The target is a DUF5753 domain-containing protein from Actinomycetes.

Target sequence: MRSLDAEAMCRVYGASAEVTEMLKSLAKKTKSHGWWHAYSDSIPDGFALYIGLEEAASSLQWFQSDVVPGLFQTPDYARNIISSHNGKWSDEELDRRVTLRLARQPLLARTTARPTISVVLAETILRRPVGGPAVMGEQLLHLAAAAELDNVSMRVMPFGAGMNHGLVTGPFILFRFPGDTDREPPVVHVENFSGDLYLDKPDEIDNYSTAFQRIWTAALDEKTSVAWIRQAGKDFLDEATRG

Starting nanobody, numbered sequentially along the chain: EVQLVESGGGLVQPGGSLRLSCAASGRYTILIVMAWYRQAPGKGRELVAGILINGSANYADSVKGRFTISRDNAKNTLYLQMNSLRPEDTAVYYCAASRYFIFNLLGAGPEAFDYWGQGTLVTVSS

All structures and binding outcomes here are computed predictions, not measurements.

The first trial substitutes N to I at position 54, in the binder's CDR2, and the model reports greatly impaired binding. The binder's N54 rests against the target's W35 and P106, whereas the isoleucine variant cannot be placed reliably on the target. With no new contacts to inspect, we can only infer that a small polar side chain suits this spot better than a branched, oily one. The starting design remains the current lead.

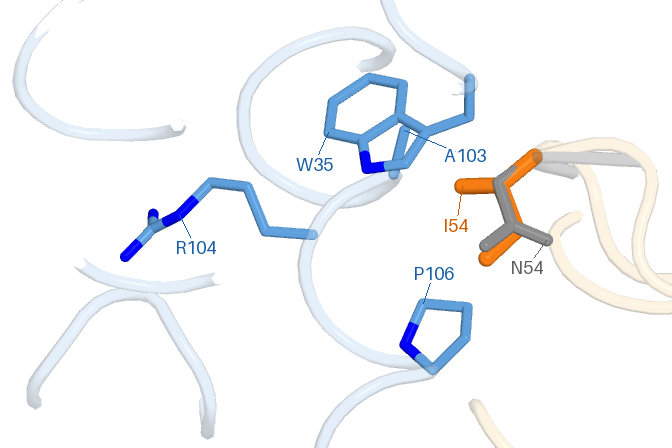
N to I at position 54, laid onto the earlier pose, with the old side chain gray, the new one orange and target residues W35, A103, R104 and P106 blue. The close-ups each come from a single predicted structure, whose polar contacts are dashed; the text counts only contacts that most of the models share.

Where L to H at position 52 is made, also in CDR2, predicted affinity climbs. Leucine touches the target's P106, while histidine reaches A103 as well. The pose shifts: the binder's N54 now meets target A103 and hydrogen-bonds to its backbone, binder I32 gains target P75, and binder I30 leaves target T99. The benefit may therefore come partly from how the ring reseats its neighbours. This variant becomes the current lead.

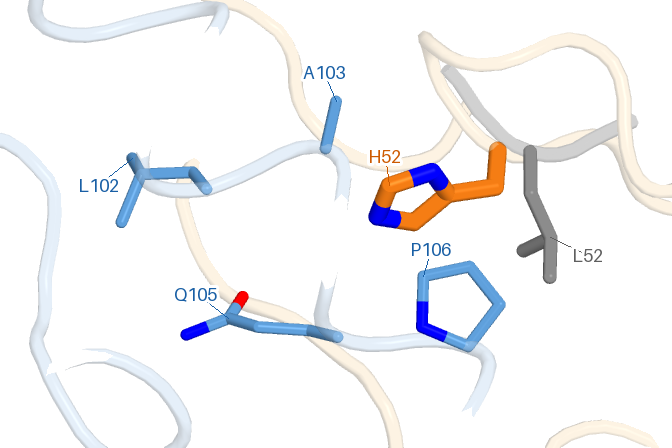
L to H at position 52, with target residues L102, A103, Q105 and P106.

In CDR1, I to V at position 30 weakens modelled binding. Valine keeps isoleucine's contacts with the target's D95 and V98 and adds T99. Elsewhere, however, binder H52 loses target A103 and binder S56 loses target P106. The shorter side chain may fill its site less well, though the contacts alone do not settle the cause. I30 stays.

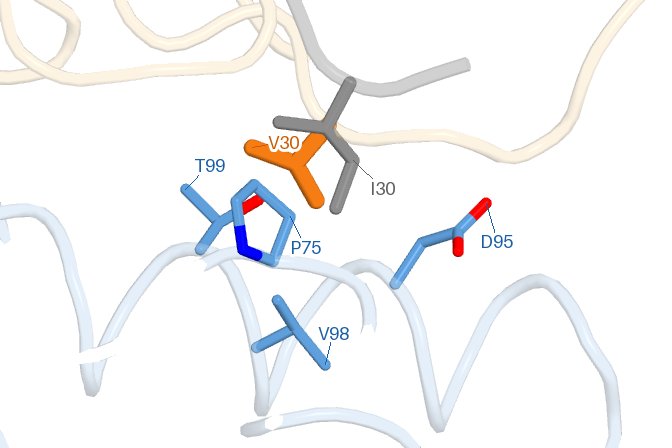
I to V at position 30, with target residues P75, D95, V98 and T99.

The next substitution, F to L at position 101 in CDR3, likely leaves complex formation about unaffected. Phenylalanine spreads over the target's Q105, P106, L108 and A109, while leucine reaches only Q105 and L108. Binder H52 and S56 also part from target A103 and P106, respectively. A smaller hydrophobic group seems sufficient here, but it brings no advantage, so the current lead keeps F101.

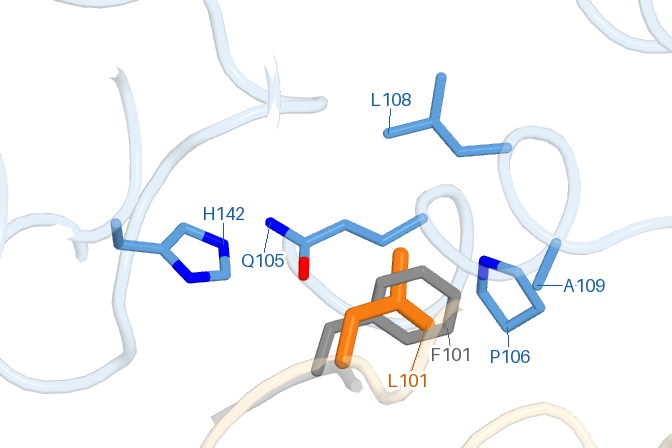
F to L at position 101, with target residues Q105, P106, L108 and A109.

After F to K at position 103, further along CDR3, the computed affinity is far lower. The phenylalanine ring lies on a largely nonpolar patch formed by the target's L108, H142, A145, A146 and L149. With lysine, no dependable bound arrangement emerges. Burying a charge means stripping away its water, and this patch probably offers little in return. The substitution is dropped.

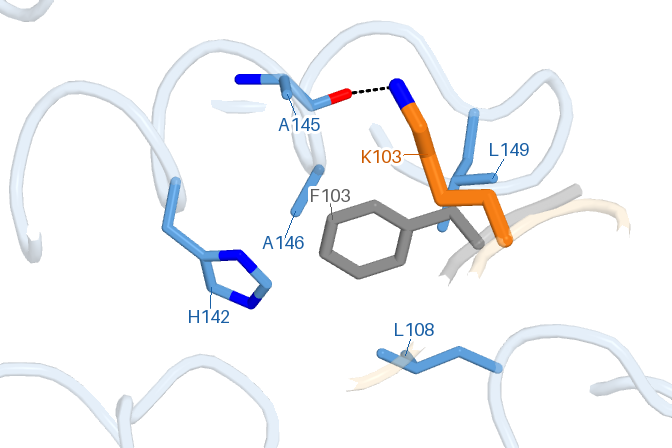
F to K at position 103, with target residues L108, H142, A145, A146 and L149.

With I to Y at position 30, the binder is predicted to perform on a par with the current lead. Tyrosine retains the target's D95 and V98, extends to P75, and forms hydrogen bonds with R79 and D95. Such bonds often just replace bonds to water, which may be why a richer set of contacts brings no clear gain. The current lead keeps I30.

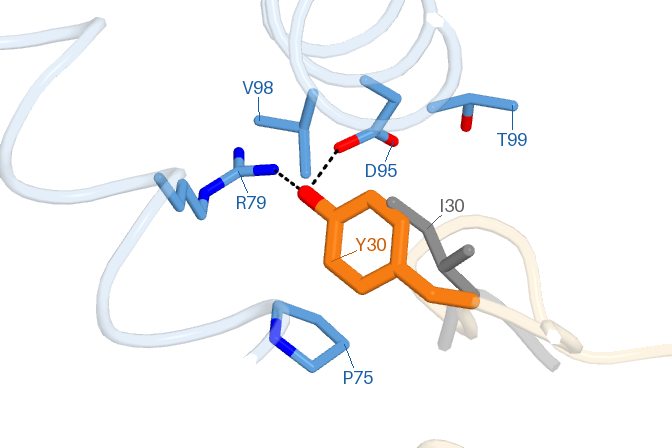
I to Y at position 30, with target residues P75, R79, D95 and V98.

For F to M at position 101, the model gives essentially unaltered binding. Methionine holds the target's Q105 and P106 but gives up L108 and A109, and the pose moves. Binder R27 gains a salt bridge to target E92, binder Y28 meets target R96, and binder I30 trades target V98 for Y39. Meanwhile, binder I32 and H52 lose target P75 and A103, respectively. These changes may roughly cancel, and position 101 again appears tolerant of another hydrophobic side chain. F101 is retained.

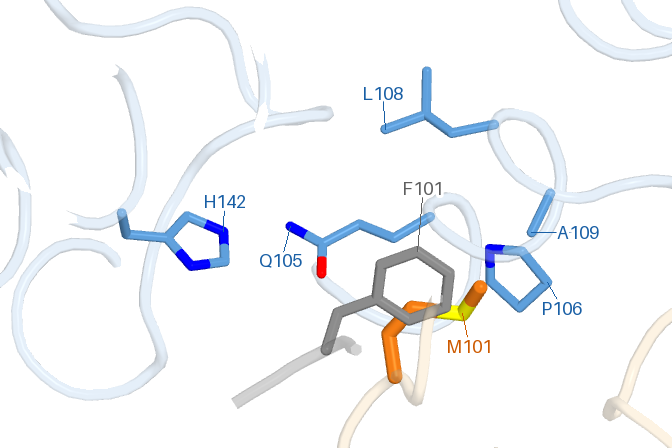
F to M at position 101, with target residues Q105, P106, L108 and A109.

Where S to K at position 56 is made in CDR2, the expected affinity slips. Both serine and lysine touch the target's P106, so the contacts do not explain the decline. A long, charged side chain may simply be harder to accommodate here than a small neutral one. S56 stays in the current lead.

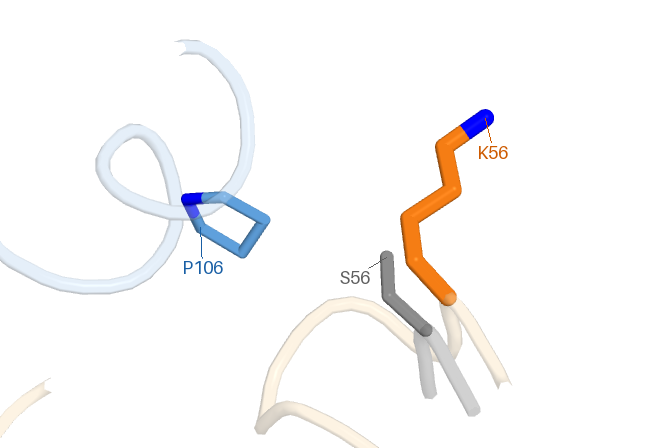
S to K at position 56, with target residue P106.

Back in CDR1, I to S at position 32 strengthens predicted binding. Isoleucine leans on the target's P75 and L102, whereas serine makes no lasting contact with the target. The binder's I53 now reaches L102, although binder H52 loses target A103 and binder S56 loses target P106. One reading is that removing bulk lets I53 settle against the target helix, so a residue that touches the target is not necessarily helping. This variant, carrying H52 and S32, becomes the current lead.

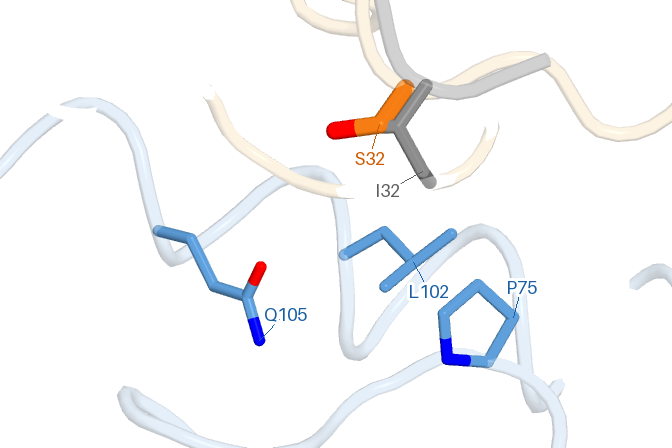
I to S at position 32, with target residues P75, L102 and Q105.

The substitution H to F at position 52 likely makes little difference to complex formation. Either ring sits against the target's P106, and with phenylalanine the binder's Y28 also meets target R79. Aromatic faces commonly pair well with proline. Since histidine outperforms leucine and phenylalanine matches histidine, a flat ring may matter more here than polarity. H52 is kept.

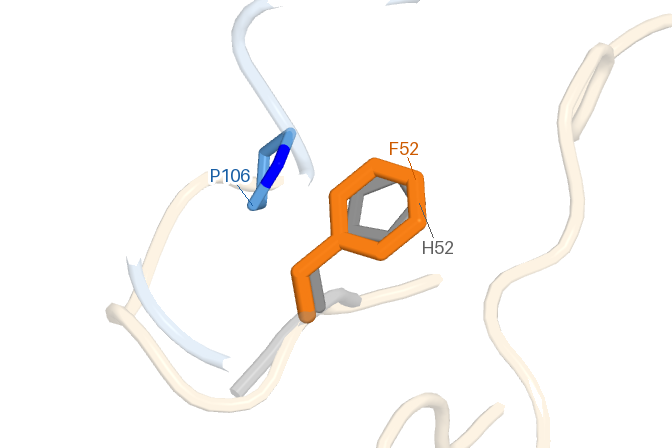
H to F at position 52, with target residue P106.

After I to S at position 53, in CDR2, modelled affinity is much lower. Isoleucine nestles among the target's T99, L102 and A103. Serine loses that packing and instead has a backbone hydrogen bond with target Y39. The polar link is apparently poor compensation for hydrophobic cover on this helix, and the current lead is unchanged.

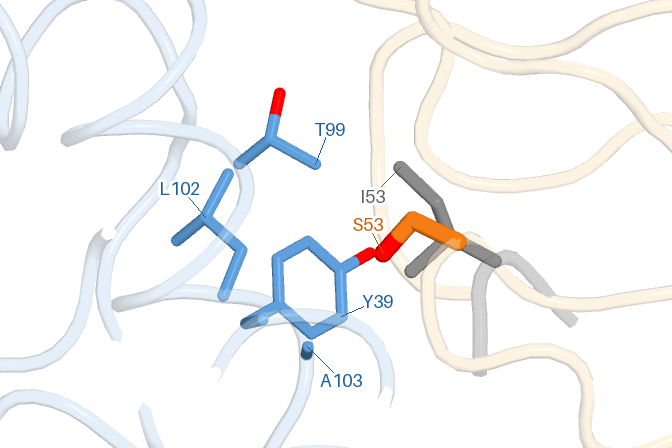
I to S at position 53, with target residues Y39, T99, L102 and A103.

The form with I to F at position 53 is predicted to perform far worse than the current lead. The ring keeps the target's T99 and A103 and reaches Y39, but misses L102. Binder T29 takes over target D95 and V98 from binder I30, hydrogen-bonding to D95, and binder N54 loses its hydrogen bond to the backbone of target A103. Taken with the serine trial, this suggests that the site needs isoleucine's shape as well as its hydrophobicity. I53 stays.

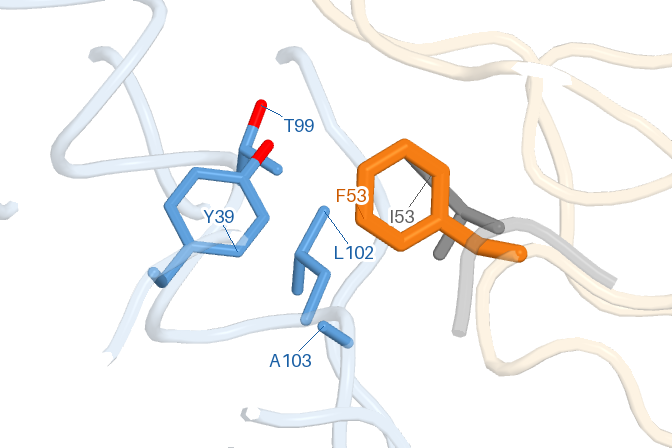
I to F at position 53, with target residues Y39, T99, L102 and A103.

For N to V at position 54, the model reports severely impaired binding. Valine still touches the target's W35 and A103, but lacks asparagine's contact with P106 and its hydrogen bond to the A103 backbone. New packing between binder Y100 and target E138 does not make up the difference. Valine and isoleucine both branch near the backbone and lack an amide, so either shape or lost polarity could underlie their results. N54 is retained.

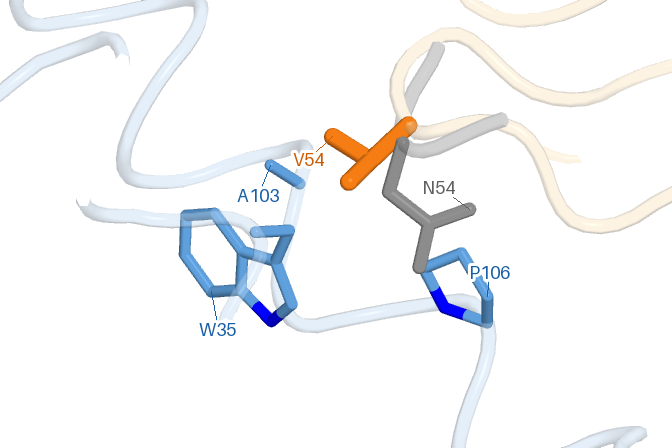
N to V at position 54, with target residues W35, A103 and P106.

Where F to D at position 103 is made, predicted affinity falls steeply. Aspartate touches only the target's L149, giving up the ring's contacts with L108, H142, A145 and A146. Both charges fare badly here, which points to a need for broad nonpolar coverage. The substitution is not carried forward.

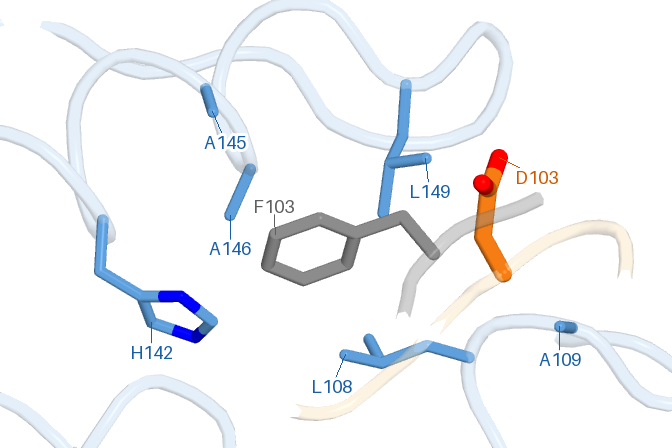
F to D at position 103, with target residues L108, H142, A145, A146 and L149.

The best design overall combines L to H at position 52 with I to S at position 32. It is predicted to bind far better than the starting design, with moderate confidence in its modelled interface.

Its sequence: EVQLVESGGGLVQPGGSLRLSCAASGRYTILSVMAWYRQAPGKGRELVAGIHINGSANYADSVKGRFTISRDNAKNTLYLQMNSLRPEDTAVYYCAASRYFIFNLLGAGPEAFDYWGQGTLVTVSS

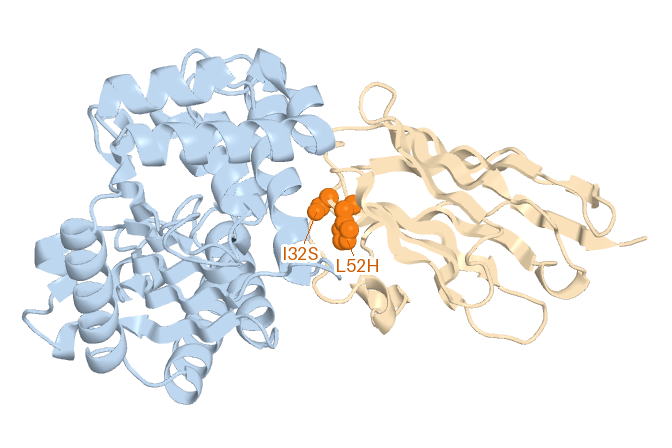
The whole final complex, with the target pale blue, the binder pale orange and the substituted side chains S32 and H52 as orange spheres.

The predictions favor a binder that fits CDR2 closely against the target's T99, L102, A103 and P106 and covers the patch around A145, A146 and L149 with CDR3. The most demanding binder positions tested are 53, where isoleucine supplies a compact hydrophobic shape; 54, where asparagine can hydrogen-bond to the target backbone; and 103, where phenylalanine offers a broad nonpolar face. Binder R99 forms a salt bridge with target D76, and binder Y100 rests on target T74 and P75, but neither is varied, so their importance is untested.

Around this core, the predictions favor an aromatic ring at binder position 52 and small serines at 32 and 56. Position 101 accepts phenylalanine, leucine or methionine, and position 30 accepts isoleucine or tyrosine. They argue against a charge at 103, a branched hydrophobic residue at 54, serine or phenylalanine at 53, valine at 30, isoleucine at 32 and lysine at 56.